User: One phenylalanine stands out on the helical face of this target, a large aromatic ring with acidic residues close by. The target is a DUF4325 domain-containing protein from Pseudomonadota: MAVQKVLNIAKDFSRYPAGRVVTDGPYSGQGFREEFLVPAMEAGEKFTIDLDGTRGYGSSFLEEAFGGLVREGYSSEKILSLLTFQTNDESLIIEIREYIKDA
The starting binder is an antibody Fv, heavy chain (HC) then light chain (LC): VH: QVQLVQSGAEVKKPGSSVKVSCKASGGSFSTQVISWVRQAPGQGLEWMGGIHPLFMLTNYAQKFQGRVTITADESTSTAYMELSSLRSEDTAVYYCARRGYTDVDDDGGSRSRSFIWGQGTTVTVSS VL: QSALTQPASVSASPGQSITISCTGTSSEFFKSNYVSWYQQHPGKAPKLLIFDVNKRSSGVSHRFSGSKSGNTASLTISGLQAEDEADYYCSSRGRSHKEVFGTGTKVTVL

Modelled complex:
């Protein structure tokens, strides 16, 4: 059975993601991008990112994680074709998509 | 507690291959990058490559590109490194190491990073 | 891939401070701030001391500290003790999870 892979930030990365760059802490947006999102883009497989279960997200974290993919050289169209989001807070999806589009 | 246990020492002839296993216990195997590092006698540490098991994404040092194959089996929580076309200079201790941003704590999330090394596997290539 | 350059050896008396340098020739590895330091006693696997430039691993003495400036990372050991006598390696990792180790430094406690 082909199952789309799910990356749960709270379980697989941190329940308290925070900070923009790796010198801000061990669970920064740069850290998440480089350990999970870049490998996902290089694999070229569709993935669902589950945003629930954390204690929240700062804008610097989200912008560095997802807007930072565009700065790494991945097109917004390619990023959005591979990543889908699952959350009880759909405003996060809107915010993340805007970071990807505006980066 | 996370632990990495490697397969036993090997003696090989030049031109053959060796496959070293690295079994992880504890923690989430699929979200932890497994790296392979070797150390020839009296020499420093040399990164060979690694695998991200969730994506099955591998990267190899250019020196070993074409001779090394790193794989992972999530069902057994085991990573493997195979080095082919062995030469005498491949005599070394081979380590697997886990580098991750997730913790195996029972509090439901990552708390700290864990950089755990296996015990090492001595591979001797005799001429 | 080039190794990161470290001094071959450093020695000092107990209680003194030492600093071990780690210099890269490729800015790609040092742009990501993924710098780690490992301690290795004879016959043992390496042990993580410092990750992400300056974060101490759990259980590591506050006598160990790390820093980075440009293409050079540094490990400082203050209050040198006999058990600090070991080999020390830096490592740096780029965006593609490729990693390079330093050439290693033997620390001798006089």
């Amino acid at each position: 059975m082909a199952v789309q892979k799910v990356l749960n930030i709270a379980k697989d990365f941190s329940r308290y993601p925070a900070g923009r760059v790796v010198t801000d802490g061990p669970y920064s947006g740069q850290g998440f991008r480089e350990e999970f999102l870049v490998p996902a883009m290089e694999a070229g497989e569709k993935f669902t990112i589950d945003l629930d279960g954390t204690r929240g997200y700062g804008s610097s974290f989200l912008e560095e994680a997802f807007g930072g993919l565009v700065r790494e050289g991945y097109s917004s169209e390619k990023i959005l074709s591979l990543l889908t989001f699952q959350t009880n807070d759909e405003s996060l999806i809107i915010e993340i998509r805007e970071y990807i589009k505006d980066a | 507690q996370v632990q990495l246990v490697q397969s036993g020492a090997e003696v090989k002839k030049p031109g053959s291959s060796v496959k070293v296993s690295c079994k992880a216990s504890g923690g989430s195997f699929s979200t932890q990058v497994i790296s392979w590092v070797r150390q020839a006698p009296g020499q420093g540490l040399e990164w060979m490559g690694g695998i991200h098991p969730l994506f099955m994404l591998t990267n190899y040092a250019q020196k070993f590109q074409g001779r090394v194959t790193i794989t992972a089996d999530e069902s057994t929580s085991t990573a493997y490194m195979e080095l082919s076309s062995l030469r005498s200079e491949d005599t070394a201790v081979y380590y697997c190491a886990r580098r991750g941003y997730t913790d195996v704590d029972d509090d439901g999330g990552s708390r700290s990073r864990s950089f755990i090394w296996g015990q090492g596997t001595t591979v001797t290539v005799s001429s | 891939q080039s190794a990161l350059t470290q001094p071959a050896s450093v020695s000092a008396s107990p209680g003194q401070s030492i600093t071990i340098s780690c210099t890269g020739t490729s800015s790609e590895f040092f742009k990501s701030n993924y710098v780690s330091w490992y301690q290795q006693h004879p016959g043992k696997a390496p042990k993580l001391l410092i990750f992400d430039v300056n974060k101490r691993s759990s259980g590591v003495s506050h006598r160990f500290s790390g820093s980075k400036s440009g293409n050079t990372a540094s490990l400082t050991i203050s209050g040198l003790q006999a058990e600090d006598e070991a080999d020390y390696y830096c490592s740096s990792r780029g965006r593609s999870h490729k990693e390079v180790f330093g050439t290693g430094t033997k620390v001798t406690v006089l």
How does the starting design meet that ring?

Reply: The ring is target Phe36. In the model, HC Thr31, His52 and Phe55 lie against it, and His52 and Phe55 also reach target Pro39. LC Arg93 and Arg95 form salt bridges with target Glu35 and Glu72, while LC Tyr34 hydrogen-bonds to target Glu34. Binder numbers run sequentially along each chain. Structures and outcomes alike are computed: any change in binding described here is a prediction, not a measurement.

User: Take HC G109A first. Gly109 is in CDR-H3 and has no lasting target contact. How does the mutant compare with the starting design, our first incumbent?

Reply: It is predicted to be neutral, so the incumbent stays. Ala109 only grazes target Tyr16, and HC Arg111 picks up contacts with target Lys11, Phe13 and Tyr27. A single methyl group is probably too small a change to matter much here.

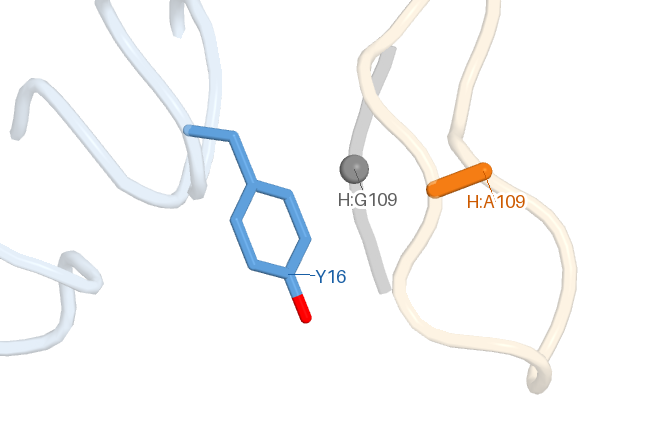
HC G109A near target Tyr16, with the old side chain in gray, the new one in orange and the target in blue. In every panel, a dashed line is a polar contact in that particular model; only those that persist from model to model count as bonds in the text.

User: Next is HC F55Y/HC R113Q/LC S32T. Phe55, in CDR-H2, covers target Phe36, Pro39, Ala40 and Phe47; Arg113, in CDR-H3, hydrogen-bonds to the backbone of target Pro26; Ser32, in CDR-L1, brushes Val22, Gln30 and Glu34. What happens?

Reply: This mutant is predicted to bind worse, and the incumbent is kept. The model gives no reliable placement, so there are no new contacts to read. Tyrosine's added hydroxyl may suit the apolar patch under residue 55 poorly, but the three substitutions cannot be separated.

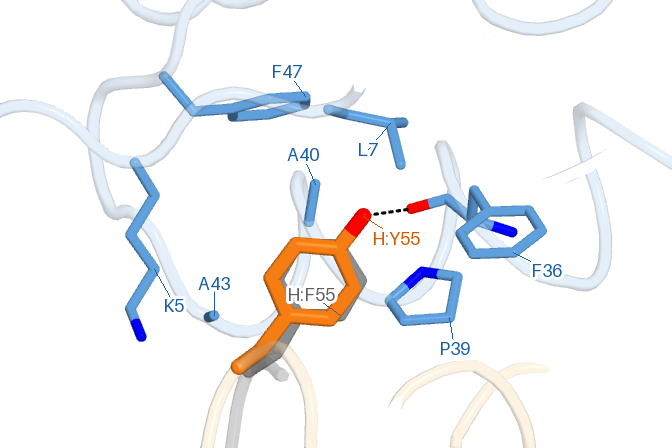
HC F55Y beside target Phe36, Pro39, Ala40 and Phe47.

User: And HC L57H/HC S110Y/LC Y34M? Leu57 in CDR-H2 rests on target Pro39 and Glu42, Ser110 in CDR-H3 just reaches Tyr27, and LC Tyr34 in CDR-L1 contacts Val22 and Glu34, with a hydrogen bond to Glu34.

Reply: The combination is predicted to weaken binding and is not carried forward. Its pose is too uncertain to interpret. One plausible cost is at LC 34, where methionine cannot replace tyrosine's hydrogen bond to Glu34, though any of the three could be responsible.

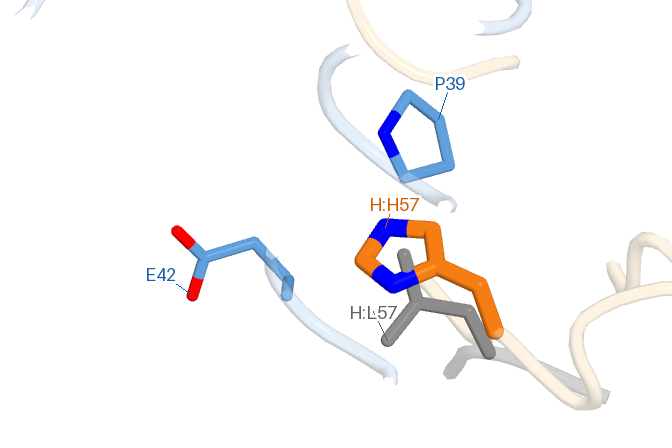
HC L57H beside target Pro39 and Glu42.

User: What does HC R113K do alone? It swaps one positively charged side chain for another in CDR-H3.

Reply: Predicted binding is essentially unchanged: a neutral substitution, and the incumbent remains. Lys113 loses the hydrogen bond to the Pro26 backbone but lies against Pro26 instead. Retaining the positive charge may be enough at this position.

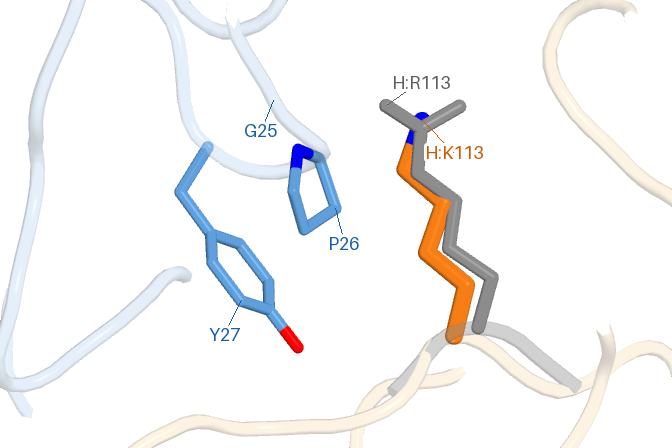
HC R113K near target Gly25, Pro26 and Tyr27.

User: Now HC L54I/HC Y101T/LC R93H. Leu54 in CDR-H2 makes a backbone hydrogen bond to target Lys5, Tyr101 in CDR-H3 covers Phe13 and Glu35, and Arg93 in CDR-L3 pairs with Glu35.

Reply: The mutant is predicted to be deleterious, so all three are dropped. No dependable pose shows which contacts survive. Histidine is a weaker partner for an acid than arginine, and threonine lacks tyrosine's ring; either loss could contribute.

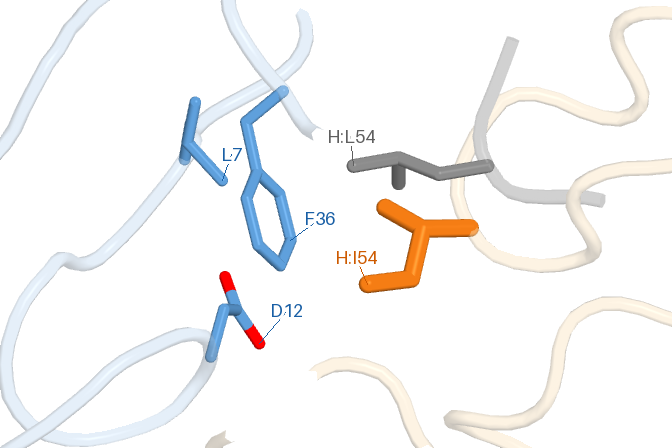
HC L54I near target Leu7, Asp12 and Phe36.

User: How about HC S110E/HC R111L/LC Y34F? Arg111 in CDR-H3 makes a backbone hydrogen bond to target Tyr27; Ser110 and LC Tyr34 are as before.

Reply: It is predicted to destabilize the complex, and the incumbent holds. Again the mutant's placement is unreliable. Glu110 adds negative charge, and Leu111 removes positive charge, opposite a target face rich in glutamate, which may be unfavorable. The blame cannot be assigned from this mutant alone.

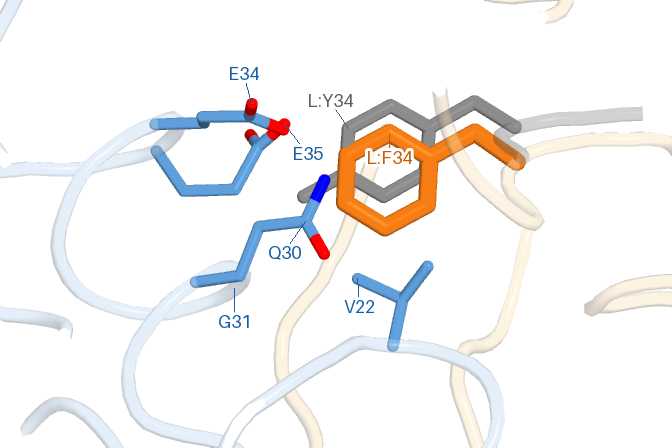
LC Y34F near target Val22, Glu34 and Glu35.

User: Then HC F55T/HC G109K/HC R113F, which changes Phe55 again along with two CDR-H3 residues?

Reply: This one is predicted to bind far worse and is rejected. With no trustworthy pose, the cause stays open, but threonine is too small to replace phenylalanine's broad apolar contact with Phe36, Pro39, Ala40 and Phe47.

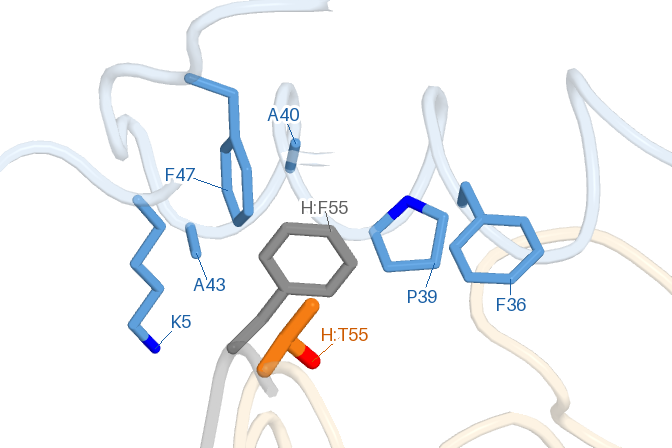
HC F55T beside target Phe36, Pro39, Ala40 and Phe47.

User: What if LC Y34F is made alone, removing only the hydroxyl?

Reply: The prediction is neutral, and the incumbent stays. Phe34 still lies against target Val22 and Glu34 but loses the hydrogen bond to Glu34; HC His52 also loses its contact with Phe36. In this context, the retained ring seems to be enough.

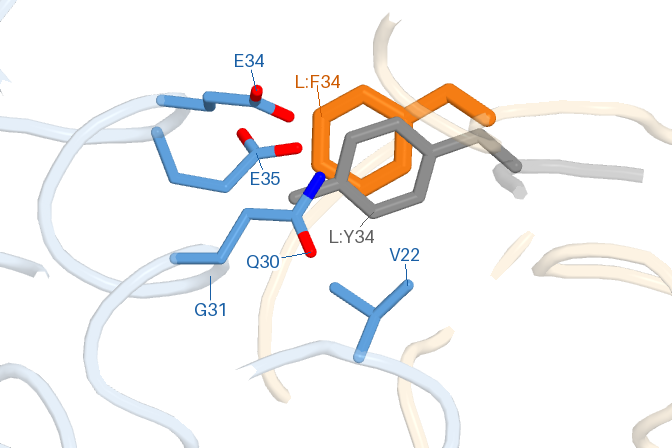
LC Y34F alone, near target Val22 and Glu34.

User: Consider HC M56D/HC R113K/LC D52I. Met56 in CDR-H2 and LC Asp52 in CDR-L2 have no lasting target contacts.

Reply: This mutant is predicted to bind better and becomes the incumbent, with all three substitutions carried forward. LC Ile52 now rests on target Val22, a sensible apolar match. Asp56 and Lys113 make no steady contact. R113K was neutral alone, but the gain cannot be divided between M56D, D52I and their combination.

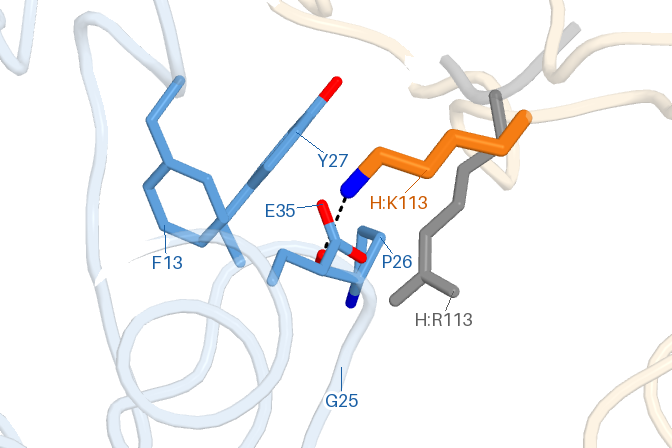
HC R113K near target Phe13, Pro26, Tyr27 and Glu35.

User: From that incumbent, what about HC R111Y/LC S32P/LC I52Q? Arg111 now only skims target Pro26, Ser32 skims Val22 and Gln30, and Ile52 covers Val22.

Reply: It is predicted to weaken binding greatly, so the incumbent is unchanged. The new pose is unreliable. Polar glutamine is a poorer match than isoleucine for Val22, which may be part of the problem, but the other two changes are not excluded.

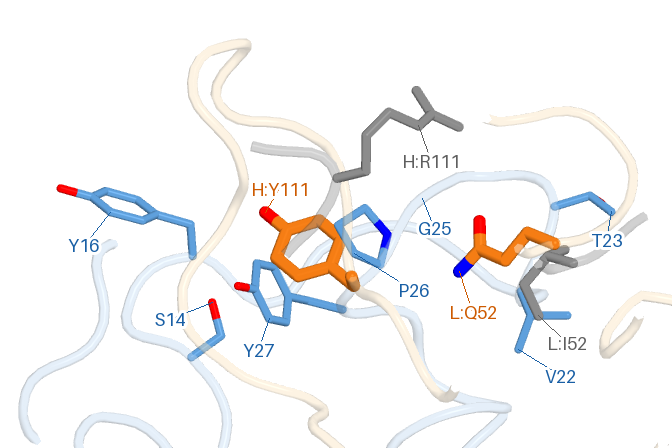
HC R111Y and LC I52Q near target Val22, Pro26 and Tyr27.

User: And HC T31P/HC L54Y/LC Y34F? Thr31 in CDR-H1 touches target Asp12 and Phe36, Leu54 keeps its backbone bond to Lys5, and LC Tyr34 still bonds to Glu34.

Reply: A large loss is predicted: the complex is strongly destabilized, and none of the three is kept. No pose is firm enough to explain it. Proline is more rigid than threonine and could disturb CDR-H1, but L54Y may matter just as much.

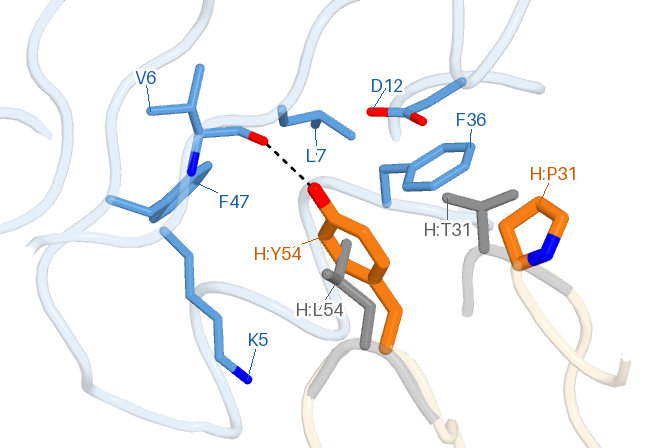
HC L54Y and HC T31P near target Lys5, Asp12 and Phe36.

User: Next, HC T102V/HC S112E/HC K113R, three CDR-H3 positions without steady contacts in the incumbent?

Reply: Neutral, by prediction, so Lys113 and the rest of the incumbent stay. Arg113 forms a salt bridge with target Glu35, Glu112 grazes Tyr27, and HC Tyr101 and Arg111 gain contacts too. Those additions bring no predicted benefit, and the contacts do not say why.

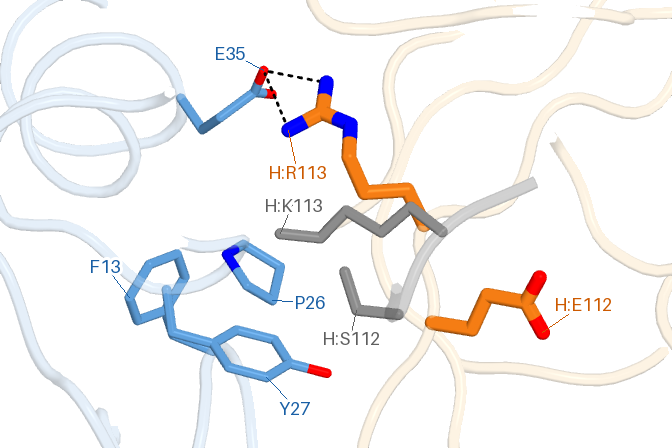
HC K113R and HC S112E near target Tyr27 and Glu35.

User: Does HC R111L alone change anything?

Reply: It is predicted to be neutral, and Arg111 is retained. Leu111 lies against target Tyr27, where arginine only skimmed Pro26. The apolar contact may offset the lost charge.

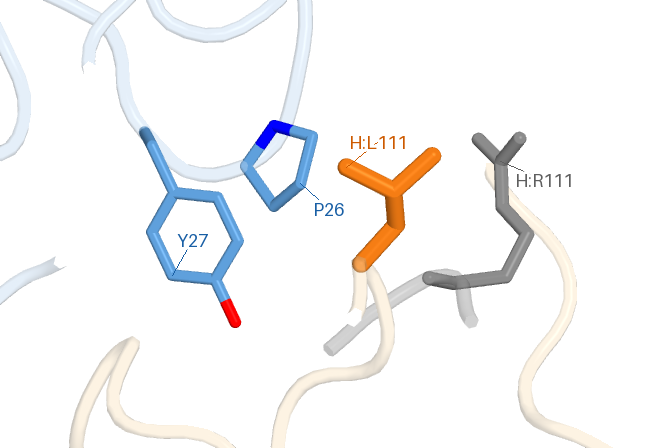
HC R111L near target Pro26 and Tyr27.

User: Now HC H52F/HC R111L/HC S112I. His52 in CDR-H2 hydrogen-bonds to the Glu35 backbone and covers Phe36 and Pro39; Ser112 has no steady contact.

Reply: The mutant is predicted to strengthen binding by a large margin. It becomes the incumbent, carrying all three substitutions. Phe52 gives up the hydrogen bond but still covers Phe36 and Pro39, while HC Thr31 gains a hydrogen bond to Asp12. An apolar ring plausibly suits Phe36. Since R111L was neutral alone, H52F, S112I or the combination must matter, but which one is unresolved.

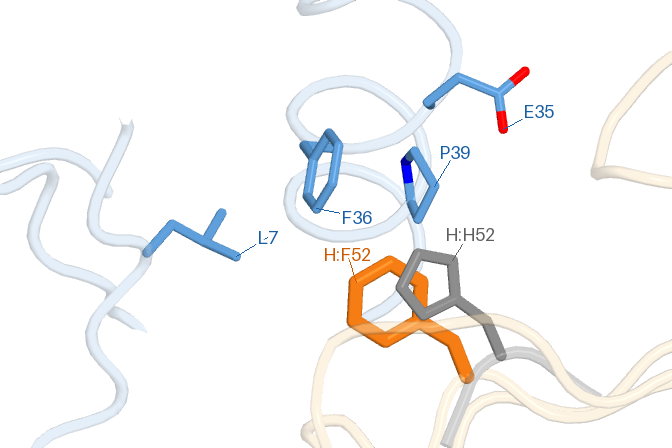
HC H52F near target Glu35, Phe36 and Pro39.

User: Try LC Y34F once more, in this new incumbent?

Reply: Here it is predicted to be deleterious, so Tyr34 stays. The ring keeps its contacts with Val22 and Glu34, but the hydrogen bond to Glu34 goes. That polar contact may count for more in this context; the contacts do not explain why the same loss was neutral earlier.

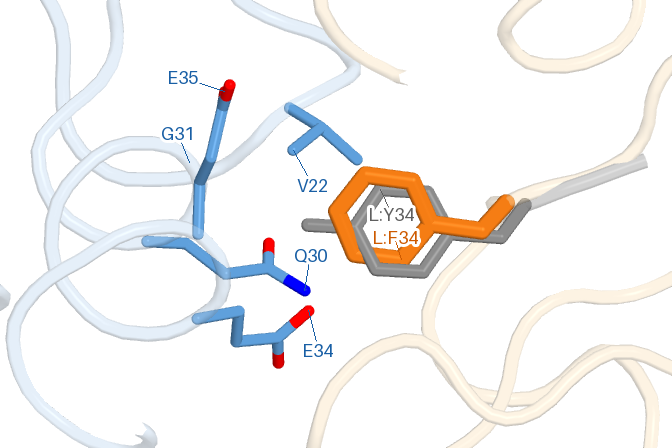
LC Y34F in the newer incumbent, near target Val22 and Glu34.

User: What about HC F52L, which keeps residue 52 apolar but removes its ring?

Reply: It is predicted to bind far worse, and Phe52 is retained. Leu52 loses Phe36 and merely brushes Glu35 and Pro39, though HC Phe55 gains contact with Pro39. With only one substitution made, the result points to the aromatic ring's breadth as the likely advantage over leucine.

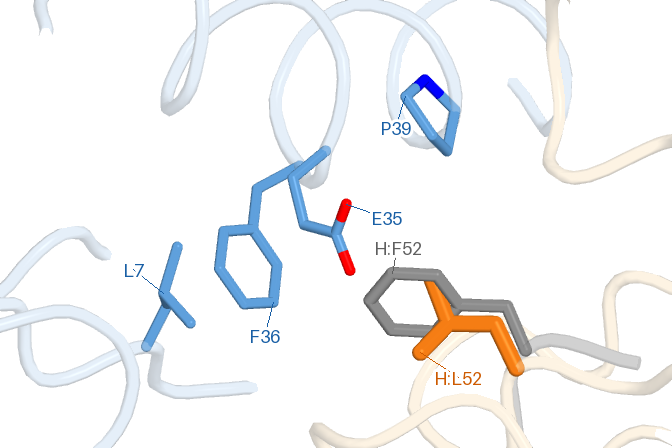
HC F52L near target Glu35, Phe36 and Pro39.

User: And LC K55Q? Lys55, in CDR-L2, lies against target Gly25.

Reply: This substitution is predicted to be beneficial and is carried forward. Gln55 only grazes Pro26, HC Gln32 gains a hydrogen bond to the Asp12 backbone, and HC Tyr101 loses contact with Glu35. These mixed changes do not clearly explain the gain.

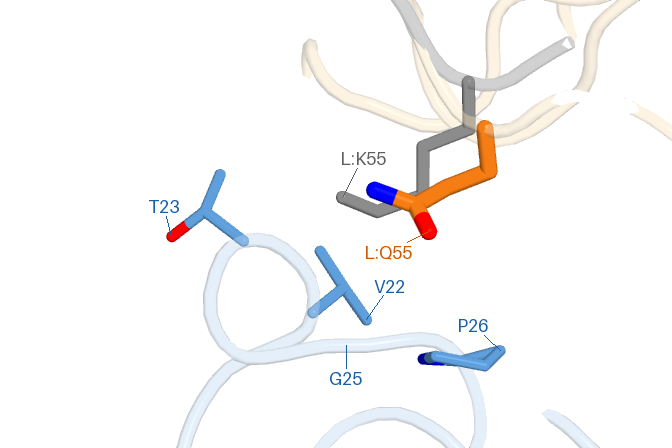
LC K55Q near target Gly25 and Pro26.

User: Which design is best overall?

Reply: The last incumbent is, and it is predicted to bind far better than the starting design. It carries HC H52F/M56D/R111L/S112I/R113K and LC D52I/K55Q: VH: QVQLVQSGAEVKKPGSSVKVSCKASGGSFSTQVISWVRQAPGQGLEWMGGIFPLFDLTNYAQKFQGRVTITADESTSTAYMELSSLRSEDTAVYYCARRGYTDVDDDGGSLIKSFIWGQGTTVTVSS VL: QSALTQPASVSASPGQSITISCTGTSSEFFKSNYVSWYQQHPGKAPKLLIFIVNQRSSGVSHRFSGSKSGNTASLTISGLQAEDEADYYCSSRGRSHKEVFGTGTKVTVL

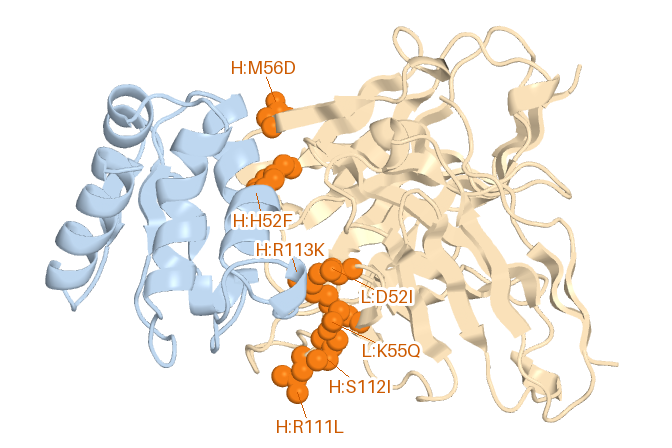
The whole final complex, with the target pale blue, the binder pale orange and the side chains that differ from the start shown as orange spheres.

User: So what does this target want from a binder?

Reply: The predictions favor an apolar heavy-chain center with polar contacts around it. At HC 52, phenylalanine against target Phe36 and Pro39 is clearly favored over leucine; its advantage over histidine is less certain, because that change came with others. HC Phe55, now over Lys5, Leu7, Ala40, Ala43 and Phe47, also looks worth keeping: mutants with tyrosine or threonine there fared worse, though never in isolation. Thr31, Leu54 and Leu57 contribute contacts as well, but were changed only in combinations.

On the light chain, Tyr34 is the safer choice, since its hydroxyl can bond to Glu34 and losing it is neutral in one context but harmful in another. An apolar residue at 52 suits Val22, with the same caution about combined changes. Glutamine is favored over lysine at 55 for reasons the contacts leave unclear. Arg95, paired with Glu42 and Glu72, fits the acidic surface but is untested, as is HC Asp103, which contacts Ser14, Arg15 and Tyr16.

HC 109, 111 and 113 tolerate certain conservative or single changes. What the predictions advise against is trimming the ring at HC 52, and, more tentatively, putting polar groups at HC 55 or LC 52, or extra negative charge at HC 110. New contacts alone are no guarantee of a predicted gain.